The target was a bacterial HepT-like domain-containing protein.

Target sequence: MDKNTLIILKTDLNAQLKLIQSISQKLNERANGLNSDDIIRLESVAYQIHNLYNATEDLLKIVATYFENNITEMTKWHSALLQRMAQDIVGIRPGLLSQETFLLLNSLRGFRHFFRHAYGTPIEYEQLKINLDKARNLLPNLEKDIANFIETISNLD

Starting binder sequence: EAFEDLMVEIVHADAAGDKARFRAKSKQLTPEEQNLMGLLLDDKAPEEFMNLFKDWARRERGFSEARLDEFERRFAAQTDMEGRRAVLREALS

Predicted complex (target, then binder):
Amino acid sequence: MDKNTLIILKTDLNAQLKLIQSISQKLNERANGLNSDDIIRLESVAYQIHNLYNATEDLLKIVATYFENNITEMTKWHSALLQRMAQDIVGIRPGLLSQETFLLLNSLRGFRHFFRHAYGTPIEYEQLKINLDKARNLLPNLEKDIANFIETISNLD
Amino acid sequence: EAFEDLMVEIVHADAAGDKARFRAKSKQLTPEEQNLMGLLLDDKAPEEFMNLFKDWARRERGFSEARLDEFERRFAAQTDMEGRRAVLREALS
Repeated sequence: MDKNTLIILKTDLNAQLKLIQSISQKLNERANGLNSDDIIRLESVAYQIHNLYNATEDLLKIVATYFENNITEMTKWHSALLQRMAQDIVGIRPGLLSQETFLLLNSLRGFRHFFRHAYGTPIEYEQLKINLDKARNLLPNLEKDIANFIETISNLD
Repeated sequence: EAFEDLMVEIVHADAAGDKARFRAKSKQLTPEEQNLMGLLLDDKAPEEFMNLFKDWARRERGFSEARLDEFERRFAAQTDMEGRRAVLREALS
């Protein structure tokens, strides 16, 4: 990757990370005082968890764009994106996601897909609580992973 | 009721559009099992399901690495979700 492309990639990743951080802050604000009786707040928290997942996935797509040749193919292969970003692609790029971040995201993806199949079902407090914990743990792990990724690609030949 | 038995009921209820049965059976899953079920219902994420399942099975069912390797091999060999679900049920029996 040439120097100018690396600078632009770092800029795009940092911009997307700022958006993720903003969503995480909003999630924490809406989760404050959460209890099983506040249906509107349960739904608001779930919505922000899905927003956090989607914004993180968009960060993965940025990486794919710079190292993989076709954004249309990335949209087509959405279901494989998380797995691919947890793996080194020999001769192309290091893995972005640590195993811990991958498992958090993969579990939140499961929550998102379960929610889509369960439309009309009230959000269950205990499921939301576990997914909120996973979402709260996502940001610090993702920040560490992005910093390590940027350091690694800055030192590549 | 074990995840593998609930899974069969939930998949059938989902395919039939039986929302009441889907909801009733899904409530018997643990929250982590619900997330597993979400990936299983997504036909386009078999590898992602497999990785989350392996983590869960190691922790919650005490699967050895050899047992996880055998599951992965059999699961990956399937070409449709019915076959994948059958392998999953057998692995958990």

All structures and binding effects described here were computed, not measured.

## Step 1: Position 31

Pro31→Ile was predicted to weaken binding relative to the reference, meaning the best design so far, here the starting binder. Pro31, in binder helix 3, had rested against target Gln127 and Ile130. The variant could not be placed reliably on the target, but proline's compact, rigid ring may have suited this spot better than a branched side chain.

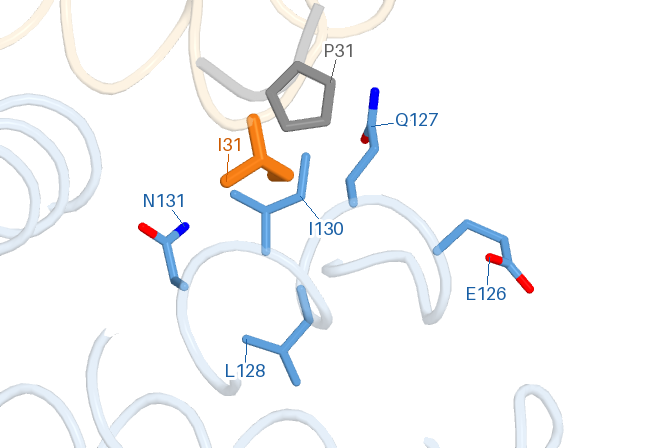
Pro31→Ile near target Gln127 and Ile130, with the old side chain gray, the new one orange and target residues blue. Each close-up shows one of several predicted models, with close polar atoms joined by dashes; the description keeps to bonds found in a majority of the models.

## Step 2: Position 26

With Ser26→Ile, predicted affinity fell sharply. Ser26, in binder helix 2, had lain against target Phe114. No dependable structure emerged for the variant. Although isoleucine often suits an aromatic neighbour, there was probably room here only for something small.

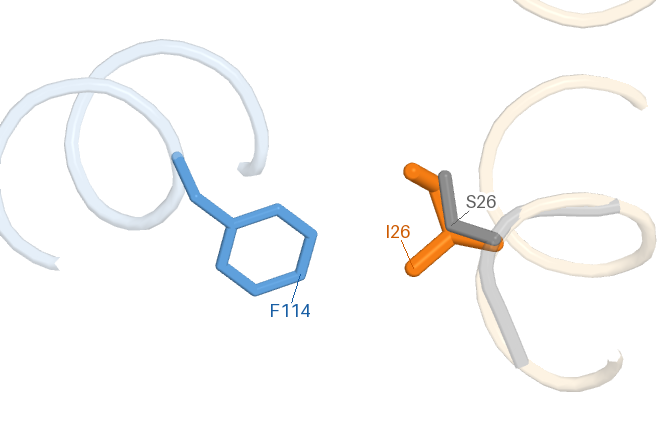
Ser26→Ile beside target Phe114.

## Step 3: Position 51

Asn51→Asp was predicted to be harmful. In binder helix 4, Asn51 had hydrogen-bonded to target Gln83 and touched Phe102. Aspartate's contacts were uncertain, but it is nearly the same shape, so the likely cost was a negative charge beside a nonpolar ring.

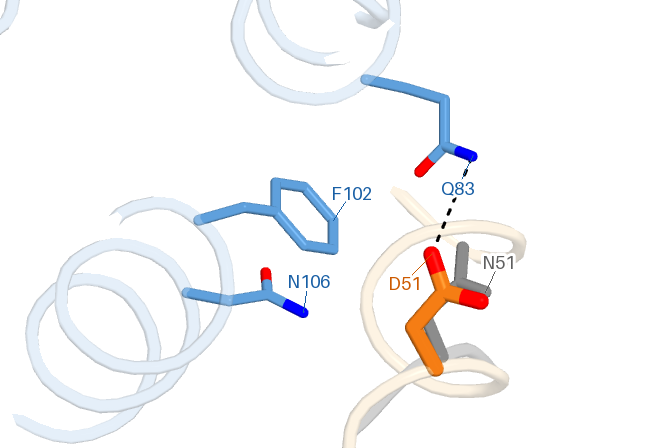
Asn51→Asp with target Gln83, Phe102 and Asn106.

## Step 4: Position 55

The Asp55→Glu variant was predicted to bind more weakly. Asp55, further along helix 4, had leaned on target Leu103. The change preserved the charge, which suggests that the extra length fitted poorly, though there was no trustworthy model of the complex to show how.

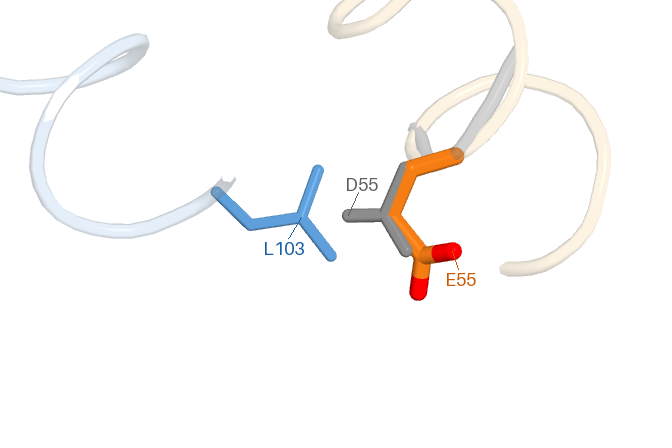
Asp55→Glu next to target Leu103.

## Step 5: Position 48

Glu48→Leu was predicted to strengthen binding greatly, and this variant became the reference. Glu48, in helix 4, had touched target Ser79 and Asn106. Leucine kept the backbone hydrogen bond to Asn106 and settled among target Ala80, Leu82, Gln83, Phe102, Asn106 and Arg109.

This partly nonpolar pocket probably favored leucine because burying a hydrocarbon side chain is favorable, whereas stripping water from a carboxylate is costly. Nearby, binder Glu47 gained a hydrogen bond to the backbone of target Ala80, while the backbone of binder Lys44 lost its bond to target Ser79.

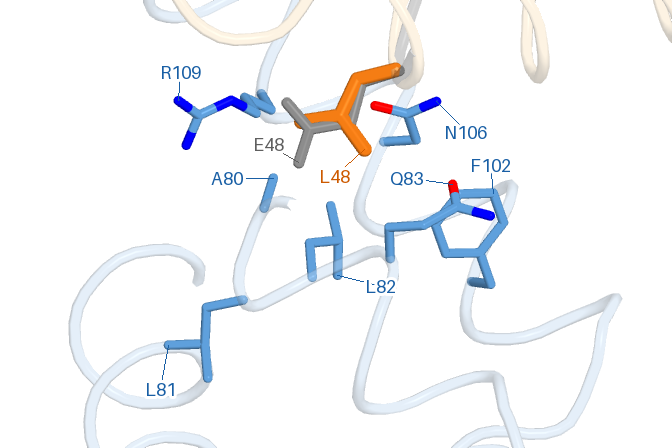
Glu48→Leu among target Ala80, Leu82, Gln83, Phe102, Asn106 and Arg109.

## Step 6: Position 14

Asp14→Lys left predicted affinity about the same and was not kept. From helix 1, either side chain hydrogen-bonded to target His117, suggesting that the sign of the charge mattered little. Binder Lys19 lost contact with target Tyr119, as did binder Met37 with target Phe114, at no evident net cost.

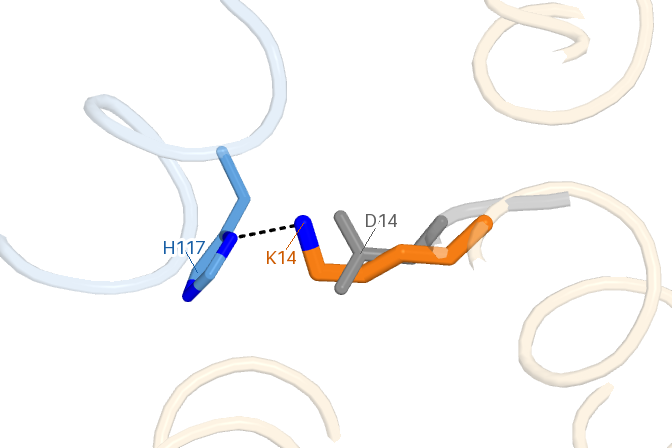
Asp14→Lys beside target His117.

## Step 7: Position 23

Arg23→Gln was predicted to be harmless but no help, so the reference stood. Glutamine preserved this helix 2 position's contact with target Thr121 and added a hydrogen bond to the backbone of Tyr119. Such a bond may bring little when it merely replaces one to water.

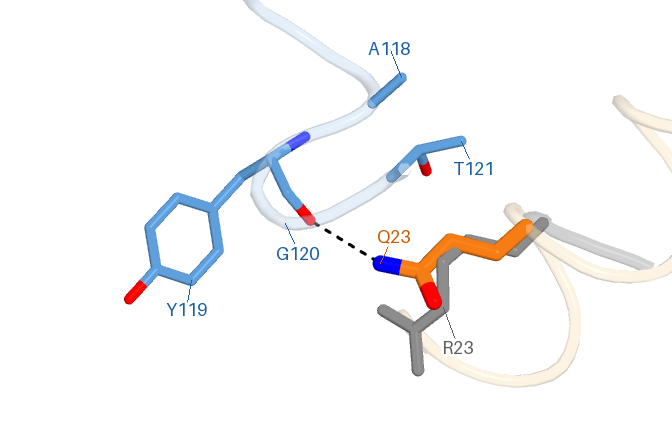
Arg23→Gln near target Tyr119 and Thr121.

## Step 8: Position 38

Predicted affinity decreased steeply with Gly38→Lys. Gly38, in helix 3, had only grazed target Gly110, His113 and Phe114. The variant had no convincing bound arrangement, plausibly because the two helices ran too close to admit a long side chain. A residue with little contact can still matter by being small.

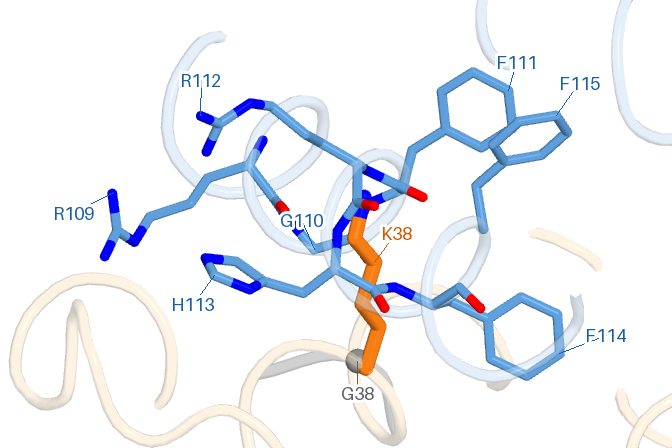
Gly38→Lys, laid onto the earlier design's pose, with target Gly110, His113 and Phe114.

## Step 9: Position 52

Leu52→Asp was predicted to weaken binding. Leu52, in helix 4, had sat against target Ser107, whereas aspartate touched and hydrogen-bonded to Asn106. Binder Asn35 lost its bond to the backbone of target Ser107 and gained one to Gln127, and binder Asp55 parted from target Leu103. The new polar bonds apparently did not repay the disturbed packing.

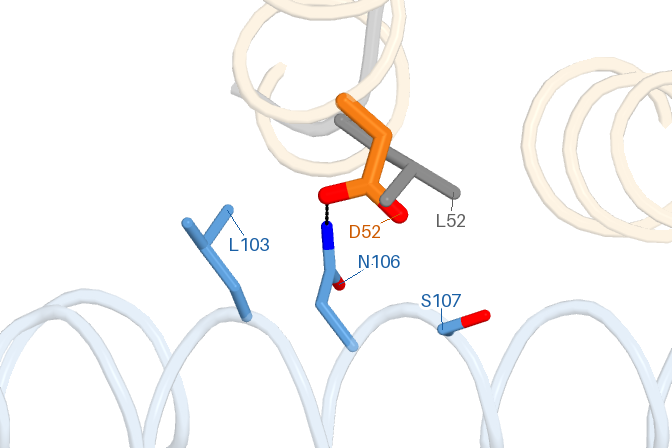
Leu52→Asp with target Leu103, Asn106 and Ser107.

## Step 10: Positions 31 and 48

The Pro31→Lys/Leu48→Tyr variant was predicted to bind far more weakly. Lys31 retained proline's contacts, touched target Glu126 and formed a salt bridge with Glu124. Tyr48 hydrogen-bonded to the backbone of target Leu81 and Leu82, but lost leucine's contacts with Gln83 and Phe102 and its backbone bond to Asn106. Binder Glu47 also came to rest on target Ala80.

Tyrosine may have been too bulky for the pocket, and replacing Pro31 had already looked costly, so neither change could be blamed alone.

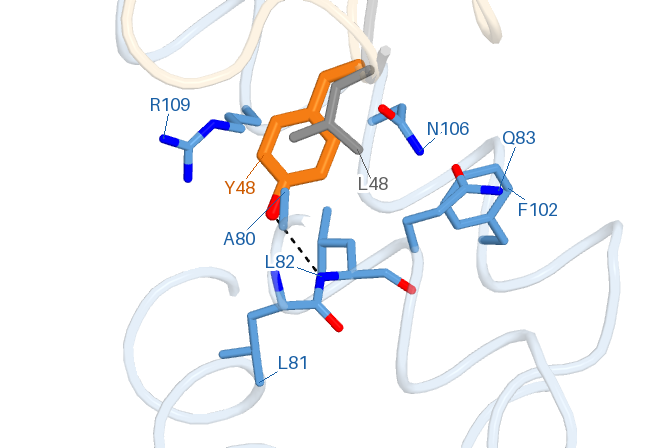
Leu48→Tyr among target Leu81, Leu82, Gln83, Phe102 and Asn106.

## Step 11: Positions 19 and 39

Lys19→Val/Leu39→His was predicted to be very harmful. Lys19, in helix 2, had contacted target Tyr119, while Leu39, in helix 3, had covered target Asn106, Arg109 and Gly110. The new contacts could not be established. Valine may have lacked the reach, or polar histidine may have fitted less snugly than leucine.

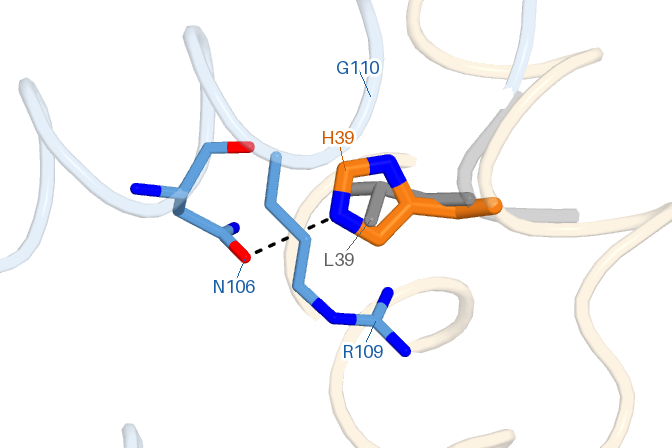
Leu39→His near target Asn106, Arg109 and Gly110.

## Step 12: Position 32

Predicted affinity rose with Glu32→Asp, which joined Leu48 in the reference. Glu32, in helix 3, had scarcely met target Lys134, but aspartate formed a salt bridge with it. The shorter, less flexible side chain probably held its charge in a better place. Binder Leu52 also picked up a contact with target Asn106.

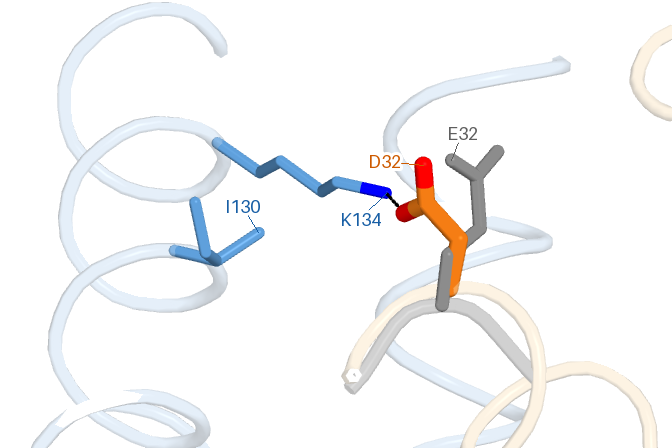
Glu32→Asp with target Ile130 and Lys134.

## Step 13: Positions 35 and 45

Asn35→Asp/Ala45→Glu was predicted to weaken binding severely. Asn35, in helix 3, had hydrogen-bonded to target Asn131 and to both the side chain and backbone of Ser107, while lying against Gly110 and Phe111. Ala45, in a binder loop, had only brushed target Ala80.

Aspartate lacks asparagine's ability to donate side-chain hydrogen bonds, making it a plausible culprit. However, the variant's placement was unreliable, and the changes were not tested separately.

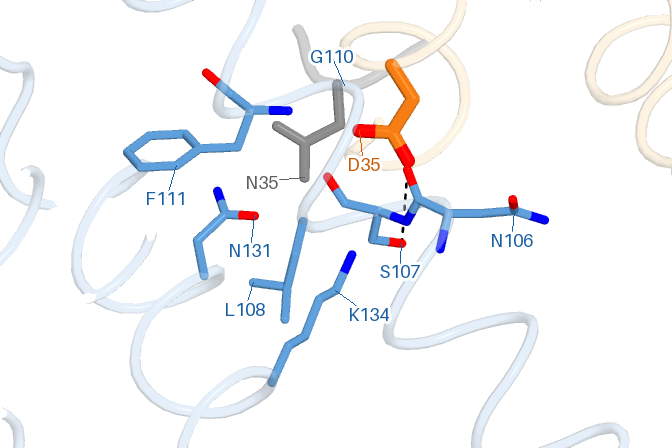
Asn35→Asp among target Ser107, Gly110, Phe111 and Asn131.

## Step 14: Position 14 again

On the updated reference, Asp14→Lys was again predicted to be roughly neutral, and aspartate stayed. Lysine maintained the hydrogen bond to target His117 and lay along His117 and Tyr119, and binder Phe22 also reached that tyrosine. The contacts did not explain why this extra packing brought no benefit.

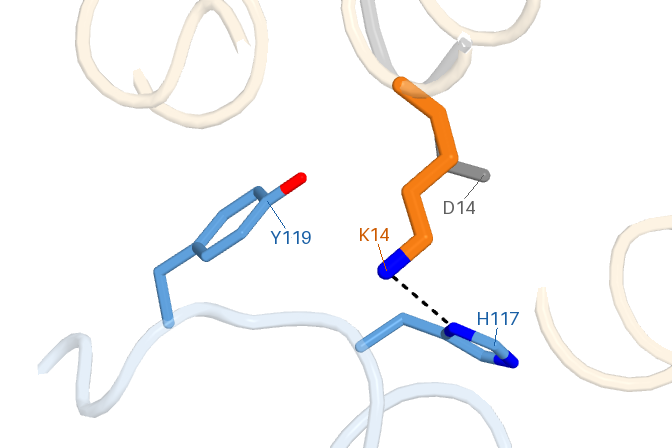
Asp14→Lys beside target His117 and Tyr119.

## Step 15: Positions 23 and 39

With Arg23→Gln/Leu39→Trp, predicted affinity fell a long way. In this reference, Arg23 had hydrogen-bonded to target Thr121 and the Tyr119 backbone, and Leu39 had pressed against target Arg109 and Gly110. The variant yielded no credible complex. Since Arg23→Gln alone had been tolerated in an earlier reference, crowding by the large tryptophan was the likelier cause.

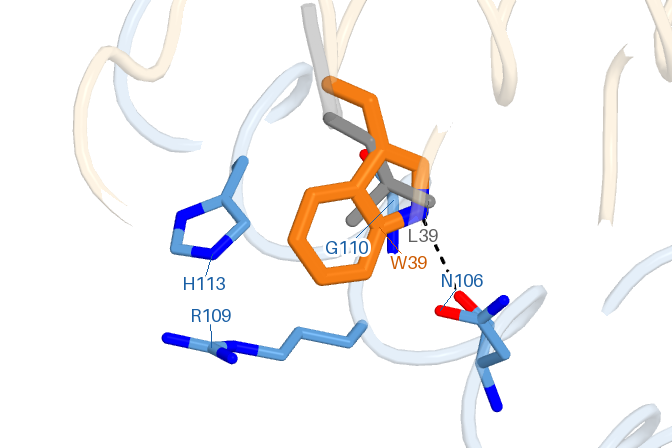
Leu39→Trp near target Asn106, Arg109, Gly110 and His113.

## Step 16: Positions 51 and 85

The Asn51→Ala/Arg85→Leu variant was predicted to bind more tightly, and both changes were kept. Ala51 stayed against target Phe102 but gave up the hydrogen bond to Gln83, so that bond appeared dispensable. This fitted the idea that aspartate's problem here had been its charge.

Binder position 85, in helix 6, had no consistent target contact before or after. Leucine might have acted through the binder's own fold, and the gain could not be assigned to either change.

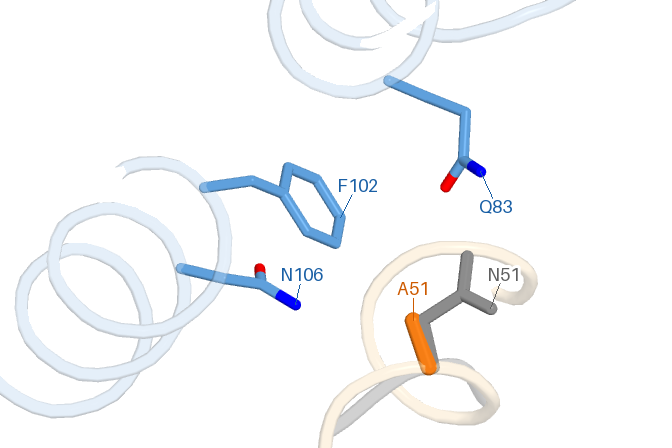
Asn51→Ala with target Gln83, Phe102 and Asn106.

## What the predictions favor

The best design overall carried Glu32→Asp/Glu48→Leu/Asn51→Ala/Arg85→Leu. Its interface was modelled with confidence, and it was predicted to bind far more tightly than the starting binder.

Final binder sequence: EAFEDLMVEIVHADAAGDKARFRAKSKQLTPDEQNLMGLLLDDKAPELFMALFKDWARRERGFSEARLDEFERRFAAQTDMEGRLAVLREALS

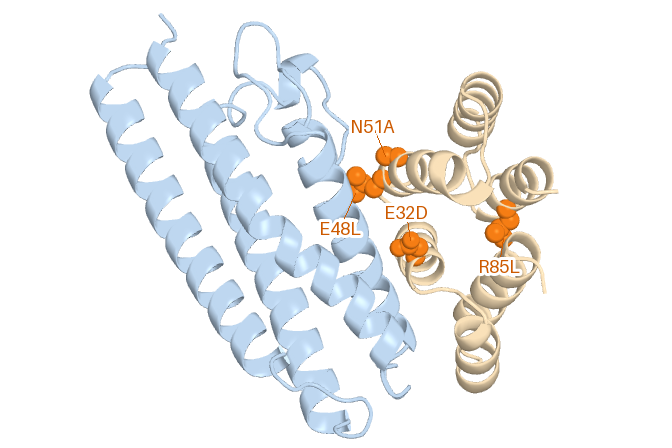
The final complex, with the target pale blue, the binder pale orange and side chains that differ from the start as orange spheres.

Above all, the predictions favored leucine at binder position 48, in the pocket lined by target Ala80, Leu82 and Phe102. They also favored a short acidic side chain at 32, facing target Lys134, along with binder Pro31, Leu52 and Asp55. Small residues were preferred at binder positions 26 and 38, close to target Phe114. Less directly, paired changes supported an amide at 35, leucine at 39 and a small, uncharged residue at 51.

Binder Phe22, Gln34, Met37 and Leu41 covered the target surface around Phe114 and His117, and binder Asp42 paired with target Arg109, though none of these was varied. Binder positions 14 and 23 tolerated the polar alternatives tried.

The predictions argued against bulk where the binder ran close to target Gly110 and Phe114, against negative charge at binder positions 48, 51 and 52, and against trading snug nonpolar packing for extra hydrogen bonds.